# Mutating a minibinder against a DUF4124 domain-containing protein

The binder covered a helical surface of a DUF4124 domain-containing protein, where glutamines, lysines and arginines surrounded a few hydrophobic side chains. The starting design was a 63-residue minibinder with two helices joined by a long loop.

Target sequence: MRTFFQKALTKRAHTSLFSKSLLGLLLALQIGQLSANTDNKPAWYRYYDKNGVANISSNVTPNHIRYGYEALDRNMQVIQRARPYNSETDARQAPQRAAQARQREQDLKLKQAYTNSHIATQQRDNALAHIKKQIAFQQEQLKQLQNDRIVFKRQEMEYLRKVKPVPEQLKNNLNNNLTNLNQKRQQIQSLQTSYRKTQAEYDRIITRLKALE

Starting design: MKKPKMSDEVFERFMRSIDEQFGGLLFDPDDDELRDYNEKFEEAVERLMREFRRLFEEDQREA

The predicted pose of the binder on its target:
């Protein structure tokens, strides 16, 4: 696929050169009439400032570039014209061109990674299903830790109601259980955050891919 | 100086209410609101211990 498109572009460029040759032929006819009696070497360079005042020099100066200039032969005939150049306008447009180029590169990378919005949607659904499966697994482990805490609390109440000291082993079990509960809760919250971030990122990708389709 | 034991009947009744509260699916893990699940569980444990202390103190005053 890539090779055929490159060859087609090359053939069009050759066709464009033929069209330029036709335009060159028309210009050559006009230039031939002028060239018969004229010296084409520049002797002077003239620009008009913003007040319309002519300034002539043997060299092109920065003001000649800024205002645009006429190249003059020794008979004071205009033989070439150069348009004004404003570096401030070009510098102002460069950030916009760079931003557009970055966006086109990002769009190409999205198409390379995801192909189209349908494939990206399938990948989103698969990624979200995987995270939801991880949450469900961790939730089952959290349920076991919660059941254990109820069992340990029942044991603690038995000692308390009998006005007996709570055994050190049971205190350790309660403390370890609470630590494990807190760690598991934080793990589930992290997975829930990952789910929301993954969904938001894919939804942006899918929306962008749909805009390109 | 020595605090009397809570009666077996009071304690058994309290333990049955706990079984109903937690066995009755107080925290349904199939709900989409997993974020609140642990806070509701810890609140239930704290409520359990407050009720236990309340009953223990009442039993002490009546003894």

All structures and binding effects described here were computed, not measured. Each round mutated the best design so far, called the template. Positions up to 63 refer to the binder, and all higher numbers to the target.

## Round 1: E33D

E33, in the long loop, had no stable contact with the target. Shortening it to aspartate left predicted binding unchanged, and the template was kept. D33 found no partner either, although F27 now touched Q139.

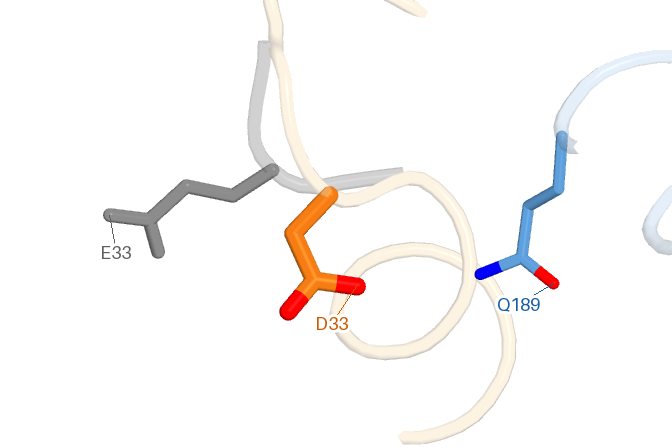
E33D is overlaid near target Q189, with the old side chain gray, the new one orange and target residues blue. The close-ups each come from a single predicted structure, whose polar contacts are dashed; the text follows the consensus of the predictions, so the two can differ.

## Round 2: F11E, L34Q and F52I

F11 in the first helix lay against M157, E158 and R161, and F52 in the second against M157, L160 and R161. Loop residue L34 grazed Q139 and Q192.

Computed binding went down sharply, and the variant could not be placed reliably on the target. Losing both rings around M157 was a plausible cause, but no mutation was tested alone.

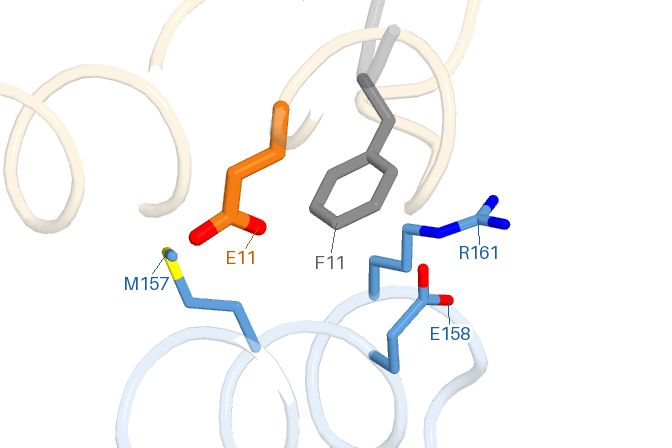
F11E is superimposed on the earlier complex beside target M157, E158 and R161.

## Round 3: M6V

M6, ahead of the first helix, rested against R161 and formed backbone hydrogen bonds with it. Valine was predicted to be harmful. No dependable bound structure emerged, but a short, β-branched side chain may have supported this arrangement less well than flexible methionine.

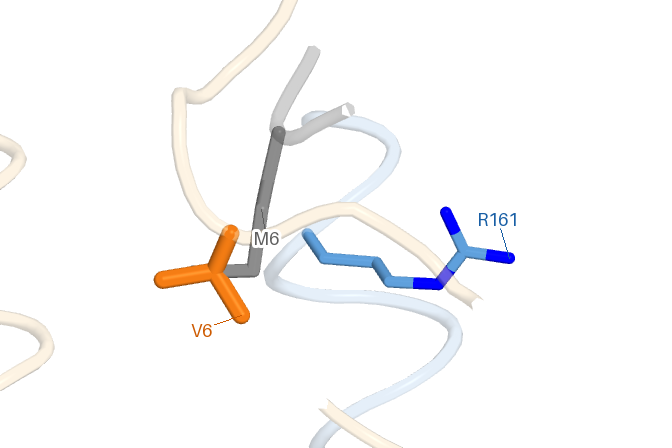
M6V is superimposed on the earlier complex next to target R161.

## Round 4: G23N, F27V and D32F

None of these three loop residues touched the target consistently. Predicted binding was greatly improved, and the variant became the template.

V27 nestled among Q139, L142, K143 and Q146, with a backbone hydrogen bond to Q146. F32 covered K132, I135 and A136, while N23 stayed free. Nearby, L26 reached K143 and P29 reached E140. The loop probably benefited from burying nonpolar side chains against the target helix, though the credit belonged to the set.

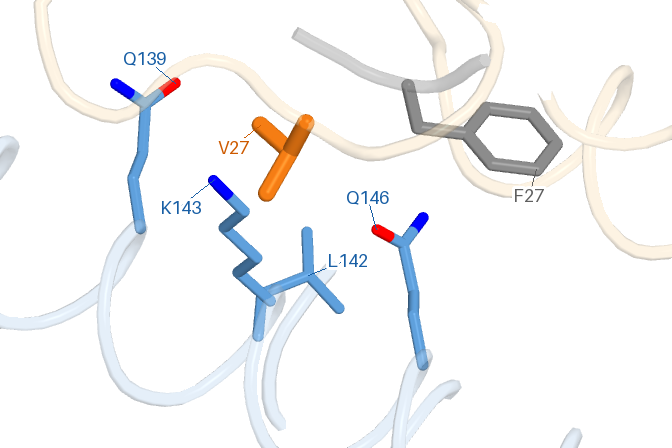
F27V is overlaid among target Q139, L142, K143 and Q146.

## Round 5: N38L

N38, near the loop's end, leaned on R185 in the new template. The leucine variant was predicted to bind far more weakly. L38 added contact with L142, but M15 and I18 lost interactions with R154, and L26 left K143. A local hydrophobic gain may have come at the expense of the overall fit.

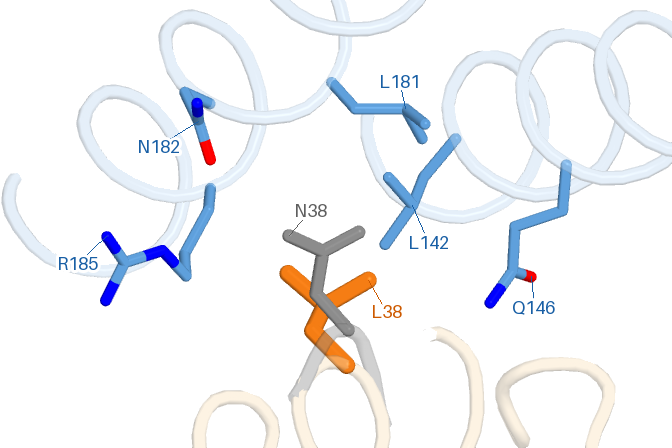
N38L is shown with target L142, Q146, L181, N182 and R185.

## Round 6: Y37P

Loop residue Y37 only brushed Q146. With proline, computed binding went up, and the mutation was carried forward.

P37 sat against L142 and I188. E33 and L34 gained backbone hydrogen bonds to Q192 and R196, respectively, and L34 also met Y195. Proline's compact ring probably suited the hydrophobic patch, while its restricted backbone may have steadied the loop.

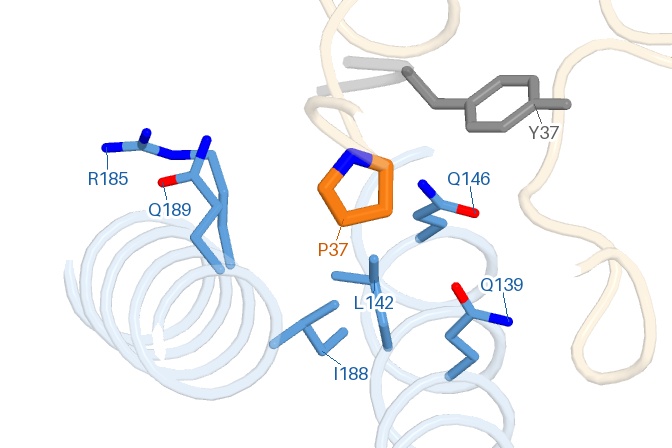
Y37P appears among target L142, Q146, R185 and I188.

## Round 7: K5P, F22L and L25G

K5, near the N-terminus, skimmed R161, K162 and V163. F22 in the first helix contacted I150, and loop residue L25 had no lasting partner.

Predicted binding was essentially unchanged, so the template stayed. P5 met K162, L22 still covered I150, and G25 grazed Q146. A new salt bridge from E12 to R154 may have offset contacts lost by F14, M15 and I18.

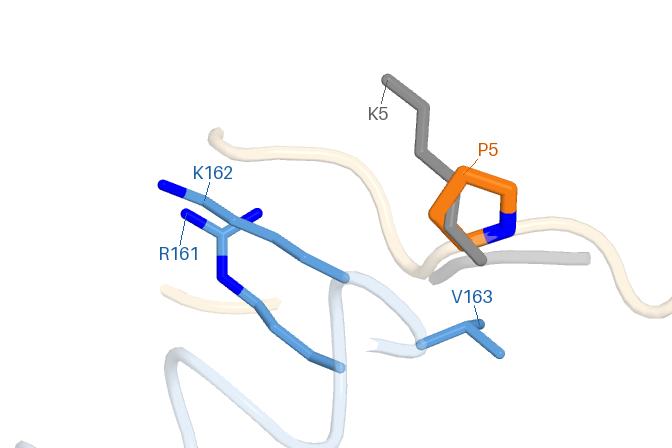
K5P is shown beside target R161, K162 and V163.

## Round 8: K5P

Here K5, with its faint contacts from R161 to V163, was replaced alone. The mutation was predicted to be harmless but was not adopted. P5 again rested on K162, suggesting that neither this contact nor the lysine's charge mattered much.

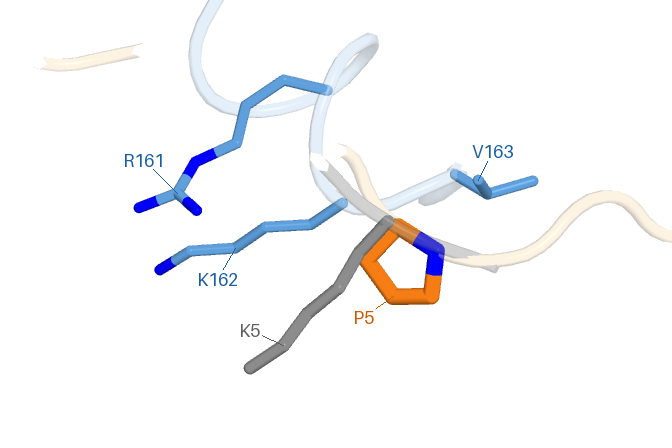
The single K5P mutation appears near target R161, K162 and V163.

## Round 9: P4I, K5P and N38L

P4 and K5 lay loosely near R161 and V163. N38 by now touched L142 and R185 and hydrogen-bonded to Q146.

Computed binding held level, and the template was retained. I4 grazed V163, P5 met K162, and L38 contacted L142, Q146, L181 and R185. Broader packing, with a new backbone hydrogen bond from L25 to Q146, may have made up for asparagine's lost bond. The contrast with round 5 suggested that leucine's cost depended on its surroundings, which now included P37 and the N-terminal mutations.

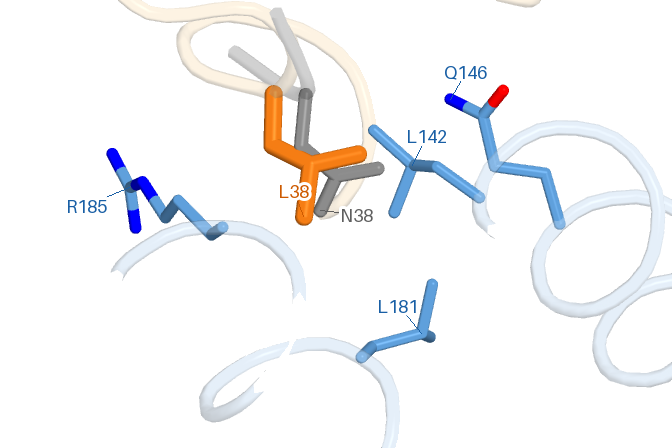
N38L is shown among target L142, Q146, L181 and R185.

## Round 10: F11Y, L34I and F41Y

F11 lay against M157, E158 and R161, and L34 against Q192, Y195 and R196. F41, in the second helix, covered Q146, R149 and I150.

Predicted binding was greatly reduced. Y11 hydrogen-bonded to E158 but lost M157, and Y41 bonded to the Q146 backbone but lost R149. I34 made only a backbone hydrogen bond to Q192. Polar groups must shed water to pair up, so the new bonds may not have repaid the lost packing. The individual effects remained unresolved.

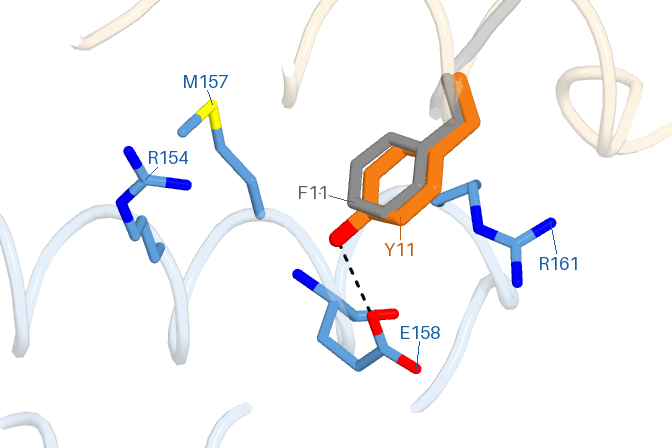
F11Y appears with target R154, M157, E158 and R161.

## Round 11: M15W, E33M and Q60M

M15 in the first helix touched R154 and made a backbone hydrogen bond with it. E33 had a backbone bond to Q192, and Q60 in the second helix had no regular contact.

Together, the mutations were predicted to be harmful. W15 spread over I150, R154 and M157, M33 reached Q192, Y195 and R196, and M60 remained free. However, R154 lost its contact with I18 and its salt bridge with D19, pairing with E12 instead. The bulky tryptophan may have disturbed the fit, but the contacts gave no clear explanation.

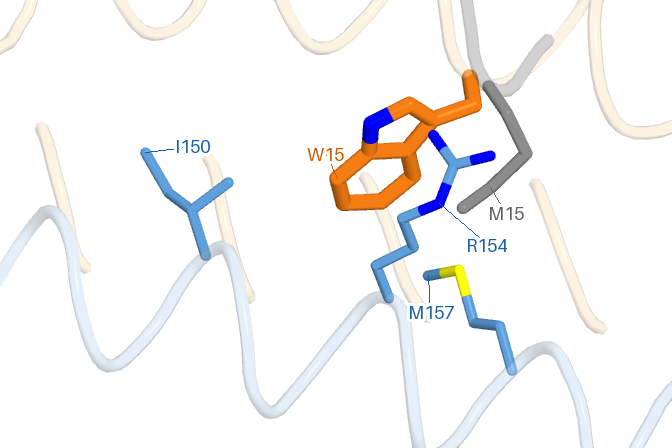
M15W is shown against target I150, R154 and M157.

## Round 12: K5P, F32D and M49E

K5 was marginal to the interface, whereas F32 contacted K132, I135 and Y195, and M49 in the second helix touched K153 and M157.

The variant was predicted to bind about as tightly as the template and was set aside. P5 met K162, while D32 and E49 formed salt bridges with K132 and K153, respectively. Charge pairing with these lysines plausibly compensated for lost hydrophobic contact.

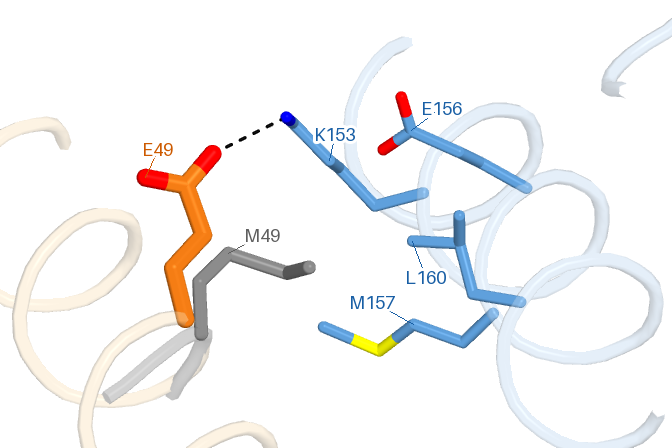
M49E appears beside target K153, E156, M157 and L160.

## Round 13: S7E, F32N and F56W

S7, just before the first helix, brushed R161. F32 lay on K132, I135 and Y195, and F56 in the second helix on R161 and V163.

Computed binding went down. E7 had no stable partner, N32 kept only K132, and W56 merely skimmed L160 and V163. Asparagine offered neither phenylalanine's surface nor aspartate's charge, which might explain the decline, although the other mutations could have contributed.

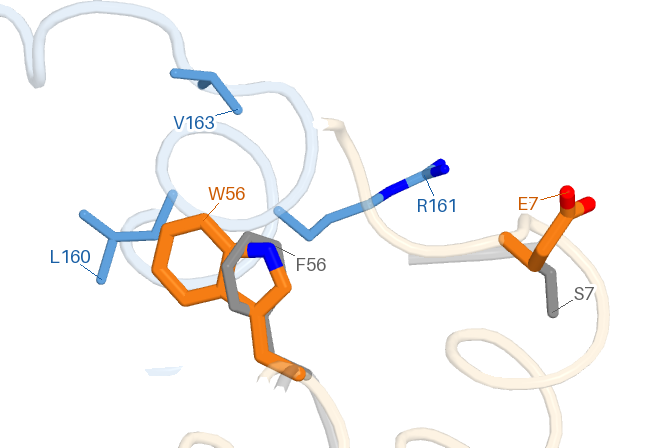
F56W and S7E are shown near target L160, R161 and V163.

## Round 14: D8W, D31N and P37I

D8 in the first helix formed a salt bridge with R161. In the loop, D31 made a backbone hydrogen bond to Q139, and P37 touched L142 and I188.

Predicted binding was about the same, leaving the template in place. W8 only grazed R161, N31 preserved the backbone bond, and I37 contacted R185 and I188. In this combination the salt bridge seemed dispensable, and another aliphatic residue could apparently stand in for proline.

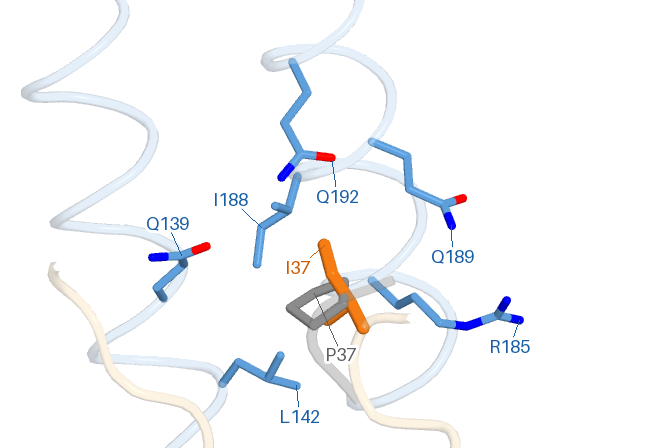
P37I appears among target L142, R185, I188 and Q192.

## Round 15: F56R

F56 rested on R161 and V163, at one end of the site. Arginine was predicted to be harmless, though it was not carried forward. R56 made only glancing contact with L160, so the ring had probably contributed little.

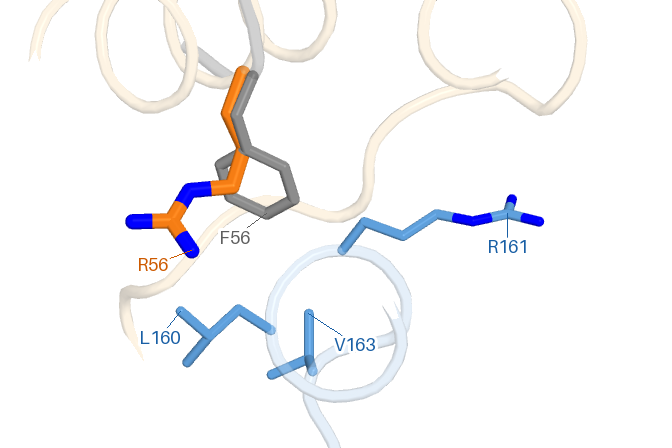
F56R is shown with target L160, R161 and V163.

## Round 16: L25G

L25 had no persistent target contact. With glycine as the sole change, computed binding went down steeply.

G25 lay loosely near K143, Q146 and N147. D31 and P37 gained contacts, but L26 left K143, and M15 and I18 lost interactions with R154. Glycine's flexibility may have unsettled the loop. It had been tolerated in round 7, however, so the accompanying mutations there presumably compensated.

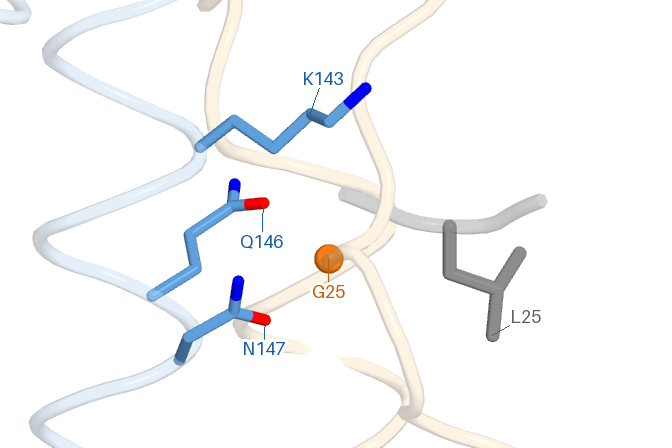
L25G is overlaid near target K143, Q146 and N147.

## Round 17: I18R

I18 in the first helix leaned against R154. Arginine left predicted binding unchanged and was not kept. R18 found no steady partner, and F14 and M15 lost interactions, perhaps balanced by L26 reaching N147 and L48 reaching M157.

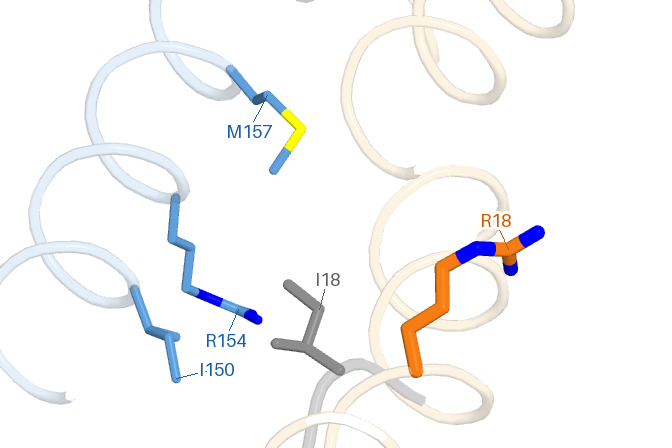
I18R appears near target I150, R154 and M157.

## The final design and what the target wanted

The best design was the round 6 template, carrying G23N, F27V, D32F and Y37P. It was predicted to bind far more tightly than the start, with a confidently modelled interface.

Final sequence: MKKPKMSDEVFERFMRSIDEQFNGLLVDPDDFELRDPNEKFEEAVERLMREFRRLFEEDQREA

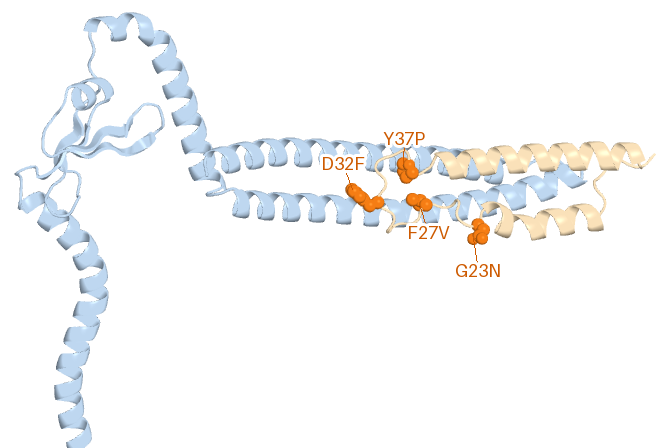
The final complex shows the target in pale blue and the binder in pale orange, with the mutated side chains as orange spheres.

The predictions favored a hydrophobic face on the binder's helices, with F11 and F52 around target M157 and R161, and F22 and F41 on I150. Beside R161, methionine was preferred to valine at binder position 6. The gains came in the loop, with compact, nonpolar V27 near L142 and Q146, P37 against L142 and I188, and aromatic F32 by K132 and I135. Of these, only P37 was introduced alone. Acidic residues at 32 and 49, facing target lysines, were tolerated together, and positions 5, 18 and 56 each accepted a very different side chain.

The predictions argued against the combinations that replaced F11 along with L34 and either F41 or F52, and against those containing W15 or N32. L25 and N38 were safer kept, since glycine and leucine, respectively, were very costly alone and tolerated only in other sequence contexts.